# A minibinder for a Planctomycetia lipoyl-binding domain-containing protein

Target, a lipoyl-binding domain-containing protein from Planctomycetia (possibly a single domain of it): MTSSAFYEVRIPDFEIPAARLFLTAWLSSSGTHVESDDPLCEICAGDIVIEIMAKRNGVFYHAAVDVDDELVTGTLIGKIELESQFKR

Starting minibinder, 93 residues: DEEEDLRRLAERLVRRYARRYGGLERQSIRLVRLENGFPRYDLVLRTASGRVRPVIIFRLDDQPIVMSTGSERSYDEIIEIYLRAVRRARRND

Computed backbone of the complex, before any changes:
């Protein structure tokens, strides 16, 4: 029996006073395999550009967030479907 | 270890940026380690058009973060973000 486990990718707290965060680009397409430290998306805080990286290996799926959407700490960016260890 | 993992990330970043900008004229990668350890890699990337792009790489809550800016003034802001992350990690000790 294959069961799917997901790792949630969320915006961390950068502690940037008064900064508004926006999604500026996806760096990995939804439904693609990613590995730890692969770039997932680019966000901005003013003229600071921030890249969010994968912490796990698996298949990355986007959340319902579009480019130019405002983000806050804890916003779900996507999920990484972890590889099943029971089906090989 | 953490420093080696961040170094590999920095090297991959340099290659990705080189592809994006059609080459880099010059790059530097420097490890910065504060007292009590909290490693950061500083990169200075010079593009073929002559623009300089400072980048820092560090971990925030075990997540690798890459920050860059198009302005030298905002470099100080990026460093301040890193320093706040260091202070937060020390409070949790």
């Amino acid at each position: 029996m294959t069961s799917s486990a997901f790792y949630e990718v969320r915006i961390p707290d950068f502690e940037i006073p008064a900064a508004r965060l926006f999604l500026t680009a996806w760096l990995s397409s939804s439904g693609t395999h990613v590995e730890s430290d692969d770039p997932l998306c680019e966000i901005c805080a003013g003229d600071i550009v921030i890249e969010i990286m994968a912490k796990r290996n698996g298949v990355f799926y986007h959340a319902a967030v579009d480019v130019d959407d405002e983000l806050v700490t804890g916003t779900l960016i996507g999920k990484i479907e972890l590889e099943s260890q029971f089906k090989r | 270890d953490e420093e080696e993992d961040l170094r590999r990330l920095a090297e991959r970043l340099v290659r990705r940026y080189a592809r994006r900008y059609g080459g880099l004229e010059r790059q530097s990668i420097r490890l910065v380690r504060l007292e009590n350890g909290f490693p950061r890699y500083d990169l200075v990337l010079r593009t073929a058009s002559g623009r300089v792009r400072p980048v820092i790489i560090f971990r925030l809550d075990d997540q690798p973060i890459v920050m860059s800016t198009g302005s030298e003034r905002s470099y100080d802001e990026i460093i301040e973000i890193y320093l706040r992350a260091v202070r937060r990690a020390r409070r949790n000790d």

The site lay along the target strand I48 to M53 and the neighboring loops. In the starting design, binder strand 4 paired with this strand through backbone hydrogen bonds from V66 to E51 and from S68 to V49. Binder helix 1 faced target D37, D38, P39 and E51, while helix 2 ran past D13, E15, I16, D47 and I48.

Nothing was measured experimentally, and all structures and outcomes are computed predictions. Edits refer to binder residues, and each mutant was built on and compared with the reference, the best design up to that point.

## The paired strand and its flanking helices

Following Q63I, S68T and E77I, the target was predicted to be bound better than by the starting design. In helix 2, E77 had sat near the like charge of target D47, whereas I77 lay against target I48, plausibly trading repulsion for hydrophobic contact. In strand 4, T68 kept the backbone bond to target V49 and added side-chain contact with it. I63 gave up the glutamine's contact with target K55, which formed a salt bridge with binder D62. The edits were not separated, and all three passed into the new reference.

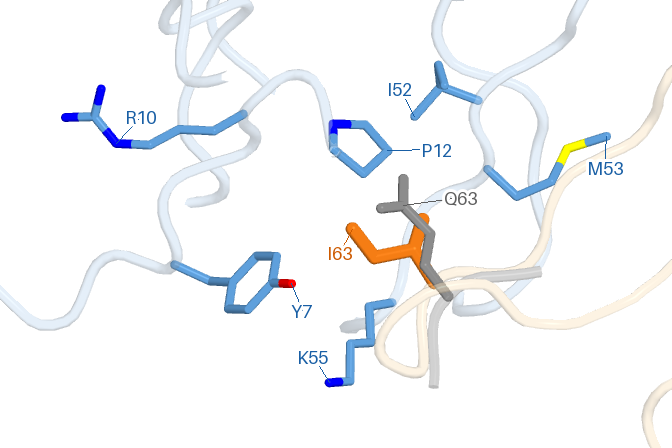
Q63I near target R10, P12, M53 and K55, with the old side chain in gray, the new one in orange and target residues in blue. Here and below, any dashes link polar atoms that lie close in one sampled model; the discussion ignores those that don't recur across predictions.

Y17I with P64R appeared to leave predicted affinity far lower. Y17, in helix 1, had hydrogen-bonded to target E51, which an isoleucine side chain cannot do. P64 had rested on target M53 and bonded to its backbone, but R64 only grazed the target strand. Binder I65 also lost target F14, suggesting a disturbed strand pairing. The reference was kept.

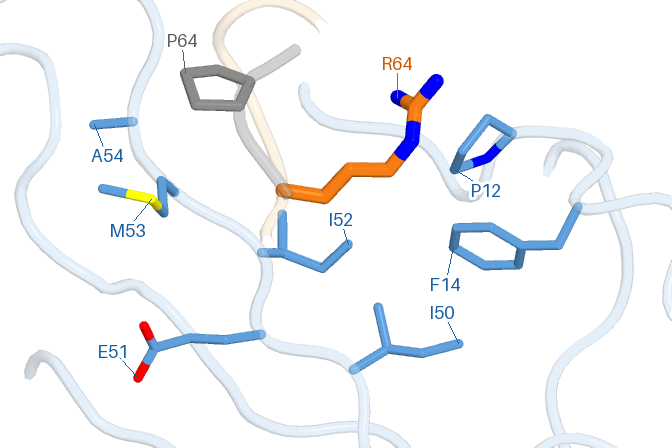
P64R beside target I50, E51, I52 and M53.

With R16Q and R84E, the modelled hold on the target was essentially unchanged. Q16 lost the arginine's contact with target P39 and its salt bridge to E51, and the bond from binder Y17 to E51 disappeared too. In helix 2, E84 replaced a salt bridge to target E15 with a like-charge pairing. These polar contacts thus seemed dispensable, perhaps because water competes for them. Neither edit was adopted.

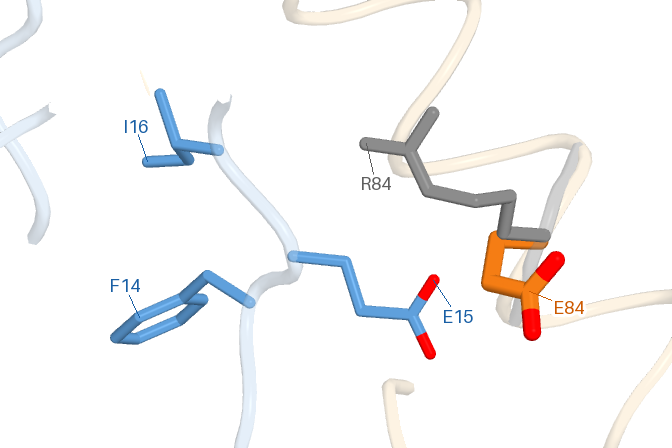
R84E with target F14, E15 and I16.

With L9W, R59Y and D61L in place, predicted binding was much weaker than for the reference. W9, in helix 1, retained contact with target D37 and M53 and added a hydrogen bond to the D37 backbone. Position 59 remained marginal, and L61 settled against target P12. However, binder L60 lost P12, D62 lost its bridge to K55, and I77 left I48. The new contacts may have displaced more useful ones, and the edits were dropped.

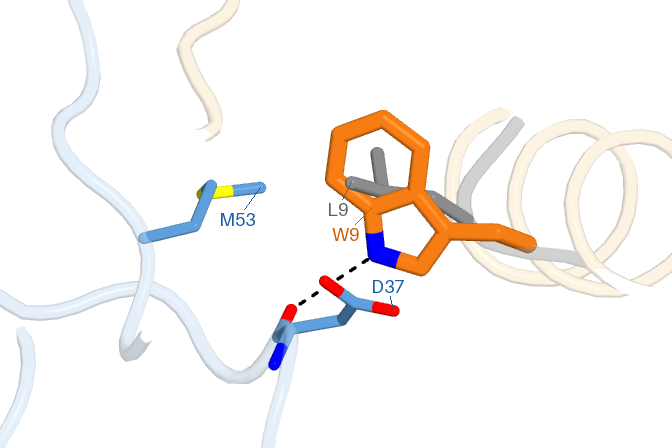
L9W next to target D37 and M53.

## Around target D47 and I48

Following T69W and S74I, the target was expected to be bound far less well. Binder T69, in the loop after strand 4, and S74, in helix 2, had both hydrogen-bonded to target D47. W69 scarcely reached it, I74 offered only nonpolar contact, and the bond from binder S71 was also lost. The aspartate was probably left without the small hydroxyl donors that suited it. The reference stood.

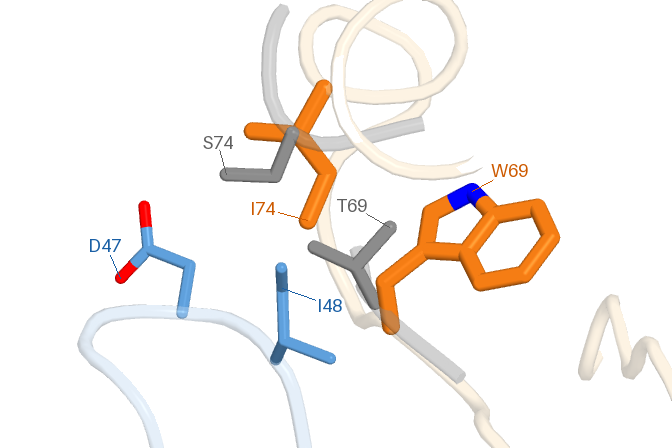
T69W and S74I at target D47 and I48.

## The helical faces and target M53

R12K, P64G and I81V together seemed to lower computed affinity. K12 preserved the salt bridge from helix 1 to target D38, and V81, in helix 2, kept target I16 while adding F14. G64 retained the backbone bond to target M53 but had no ring to rest against it, and binder D62 lost its bridge to K55. A more flexible strand was one possible cause. The mutant was set aside.

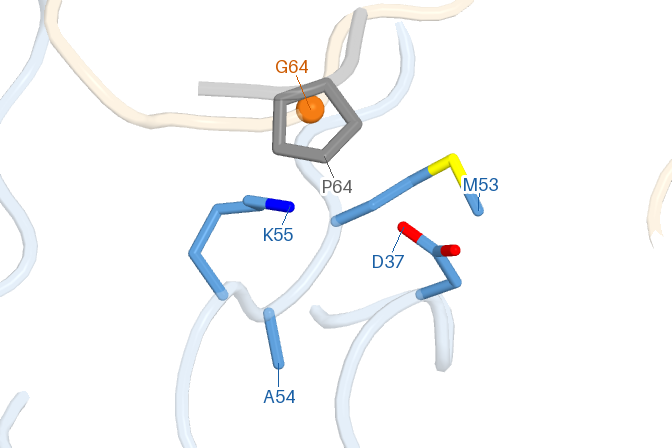
P64G with target D37, M53, A54 and K55.

With R12Y, I78S and R88K, the predicted hold loosened. Y12 could not form the salt bridge to target D38. In helix 2, the small, polar S78 nearly lost target I48, and K88 reproduced neither the arginine's bond to the target D13 backbone nor its bridge to E15. Any of these losses could have contributed, and the reference remained.

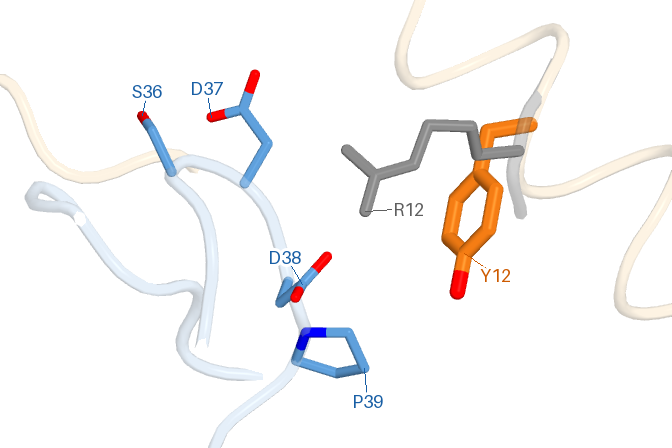
R12Y near target S36, D37, D38 and P39.

With R53L and I81V in place, modelled binding was stronger than for the reference. Binder position 53, in strand 3, had no lasting target contact as either residue. V81 still lay against target I16, which binder I77 now reached as well. The shorter valine may have let helix 2 settle closer, or L53 may have acted through the binder's fold. I81V had also been part of a poorer mutant, so its own effect was unresolved. Both edits were carried into the new reference.

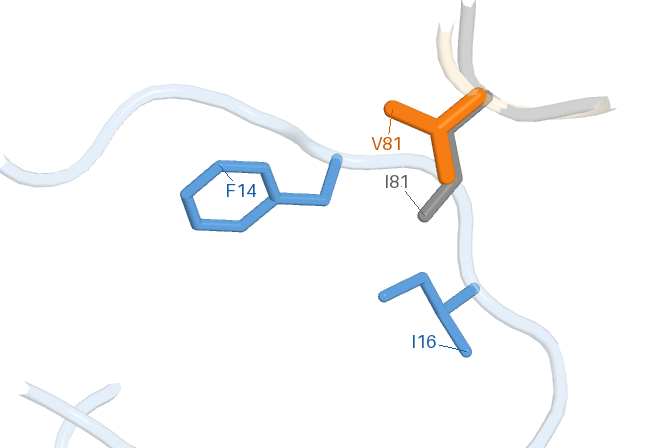
I81V beside target F14 and I16.

## The turn facing target K55

Following R59E and P64G, the target was predicted to be bound much more weakly. R59, in strand 3, had only brushed target D37, whereas E59 lay against K55. G64 again lost side-chain contact with target M53, and farther away binder T69 lost a hydrogen bond to D47, hinting at a shift along the strand. Neither edit was retained.

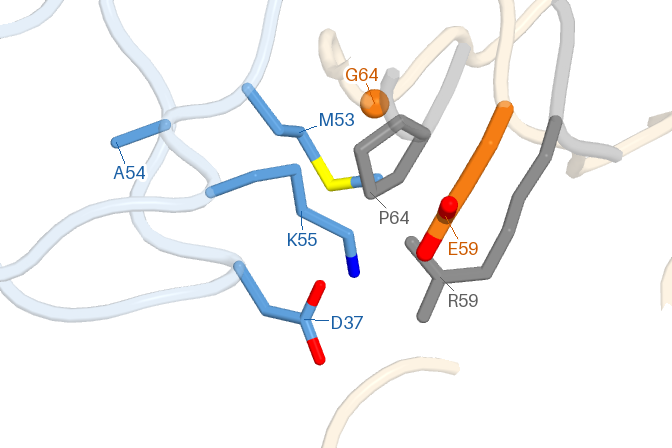
R59E and P64G with target D37, M53, A54 and K55.

D61N with D62E appeared to reduce predicted affinity. N61 stayed at the fringe of the interface, while E62 kept the salt bridge to target K55 and added contact with it. The contacts did not explain the decline, and the reference was unchanged.

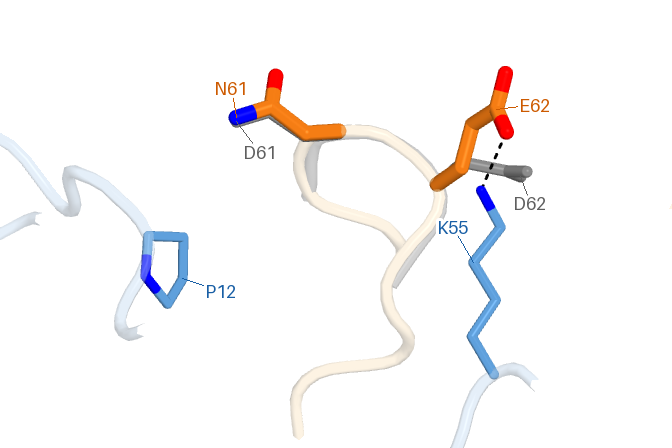
D61N and D62E near target P12 and K55.

## The nonpolar patch and target E15

With T68Y and V81Y, the computed hold on the target loosened greatly. Y68 kept its contacts with target V49 and added a hydrogen bond to E42, while Y81 spanned target I16 and I48. Yet binder T69 lost I48, and both T69 and S71 lost hydrogen bonds to D47. The bulky rings may have levered that loop away. The edits were discarded.

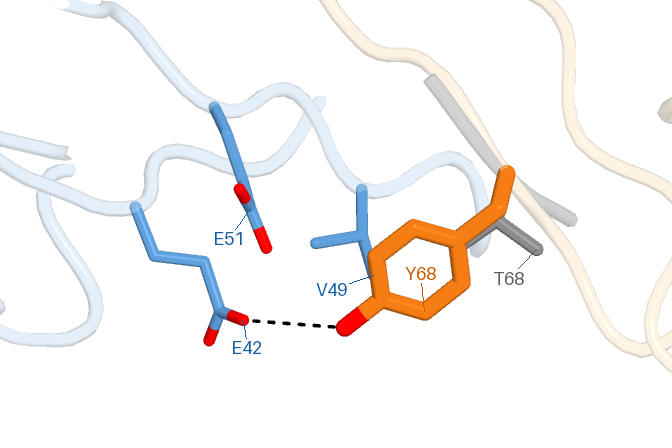
T68Y with target E42, V49 and E51.

With I78M and R88H in place, predicted binding was far weaker. M78 still met target I48, and H88 hydrogen-bonded to target D13 and E15, although the salt bridge was gone. Binder T69 and S71 again lost bonds to D47, possibly because the longer methionine rearranged the space around I48. The reference was retained.

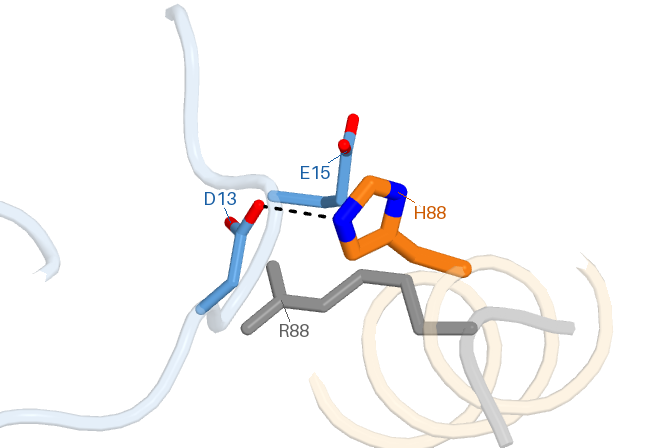
R88H at target D13 and E15, with the old binder overlaid on the new pose.

Following M67L and R84Q, the target was expected to be bound much less well. M67, in strand 4, had spanned target F14 and I50, but L67 reached only I50. Q84 lost the bridge to target E15, though binder R91 formed one instead, and T69 and S74 lost bonds to D47. Because R84E had been tolerated alongside R16Q, M67L was the likelier cause. Neither edit was kept.

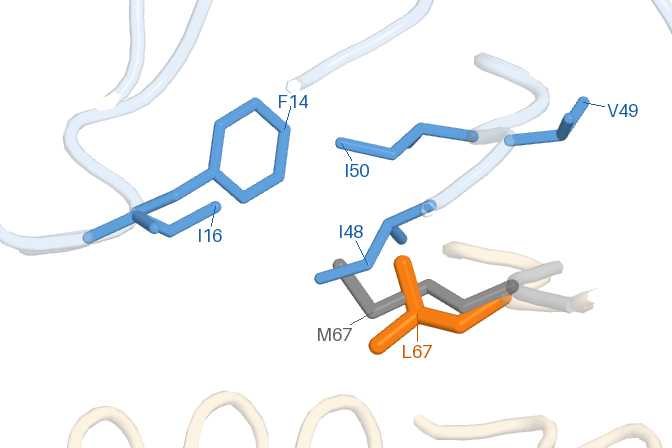
M67L among target F14, I16, I48, V49 and I50.

I78D with R88K seemed to leave modelled affinity far lower. D78 placed a charge where isoleucine had covered target I48 and made no stable contact, while K88 only grazed target E15. Binder R16, Y17 and V66 also lost contacts around target P39 and E51, suggesting a wider rearrangement. The mutant was not pursued.

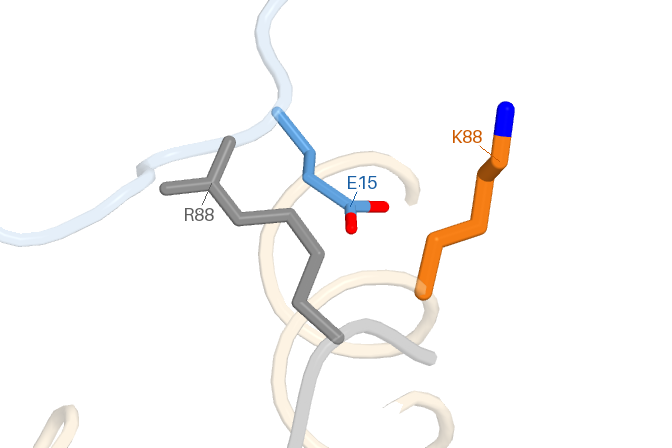
R88K near target E15, with the old binder superposed on the new pose.

With R59V and I77Y, the predicted hold slackened sharply. V59 lost an already slight contact with target D37. Y77 touched target I16 and I48, as isoleucine had, but binder T69 lost I48 and a bond to D47, and V66 lost side-chain contact with E51. The ring may have crowded the patch. The reference stood.

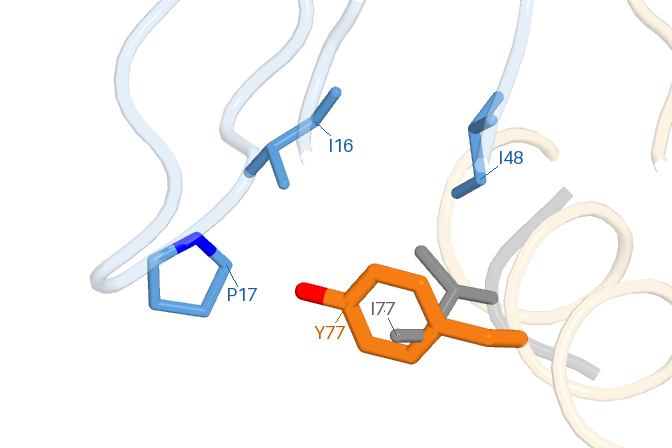
I77Y with target I16, P17 and I48.

## Target E51 and M53

With R16M, P64G and R87D in place, computed binding was much weaker. M16 lost the salt bridge to target E51, and binder Y17 and V66 lost contacts with the same residue. G64 kept only its backbone bond to target M53, and position 87 had no persistent target contact before or after. Since an earlier mutant had tolerated losing R16, suspicion fell on P64G, although it was never tested alone. The edits were dropped.

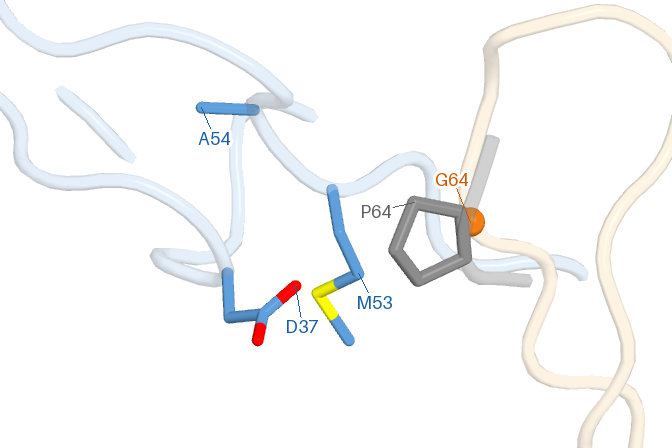
P64G beside target D37, M53 and A54.

## The resulting design

The best design carried R53L, Q63I, S68T, E77I and I81V. It was predicted to bind far better than the starting design, with a confidently modelled interface.

Final sequence: DEEEDLRRLAERLVRRYARRYGGLERQSIRLVRLENGFPRYDLVLRTASGRVLPVIIFRLDDIPIVMTTGSERSYDIIIEVYLRAVRRARRND

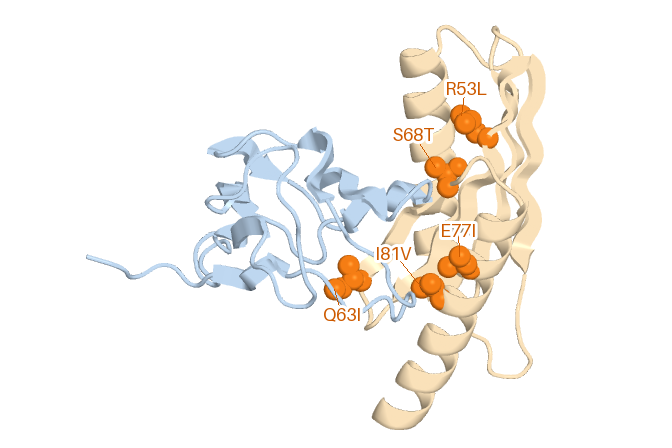
The final complex, with the target in pale blue, the binder in pale orange and side chains that differ from the start as orange spheres.

## What the predictions favored

The predictions favored a binder strand paired with target V49, E51 and M53 through T68, V66 and P64. Every mutant that replaced P64 fared worse. Target F14 and I50 were best served by the long, flexible M67, with L60 and I65 also covering F14. Target I16 and I48 suited branched aliphatic residues at binder positions 77, 78 and 81. Mutants with tyrosine at 77 or 81, or with serine, aspartate or methionine at 78, were disfavored, although each carried other edits.

Target D47 favored small hydroxyl donors at binder positions 69, 71 and 74, without an acidic neighbor at 77. Loss of a hydrogen bond from T69 to D47 always accompanied a large predicted decline. Among the charged contacts, the best design kept D62 at target K55 and R88 at D13 and E15, whereas the bridges from R16 and R84 appeared expendable. Overall, the predictions argued against bulky side chains that gained local contacts while disturbing the strand pairing or the hydrogen bonds to D47.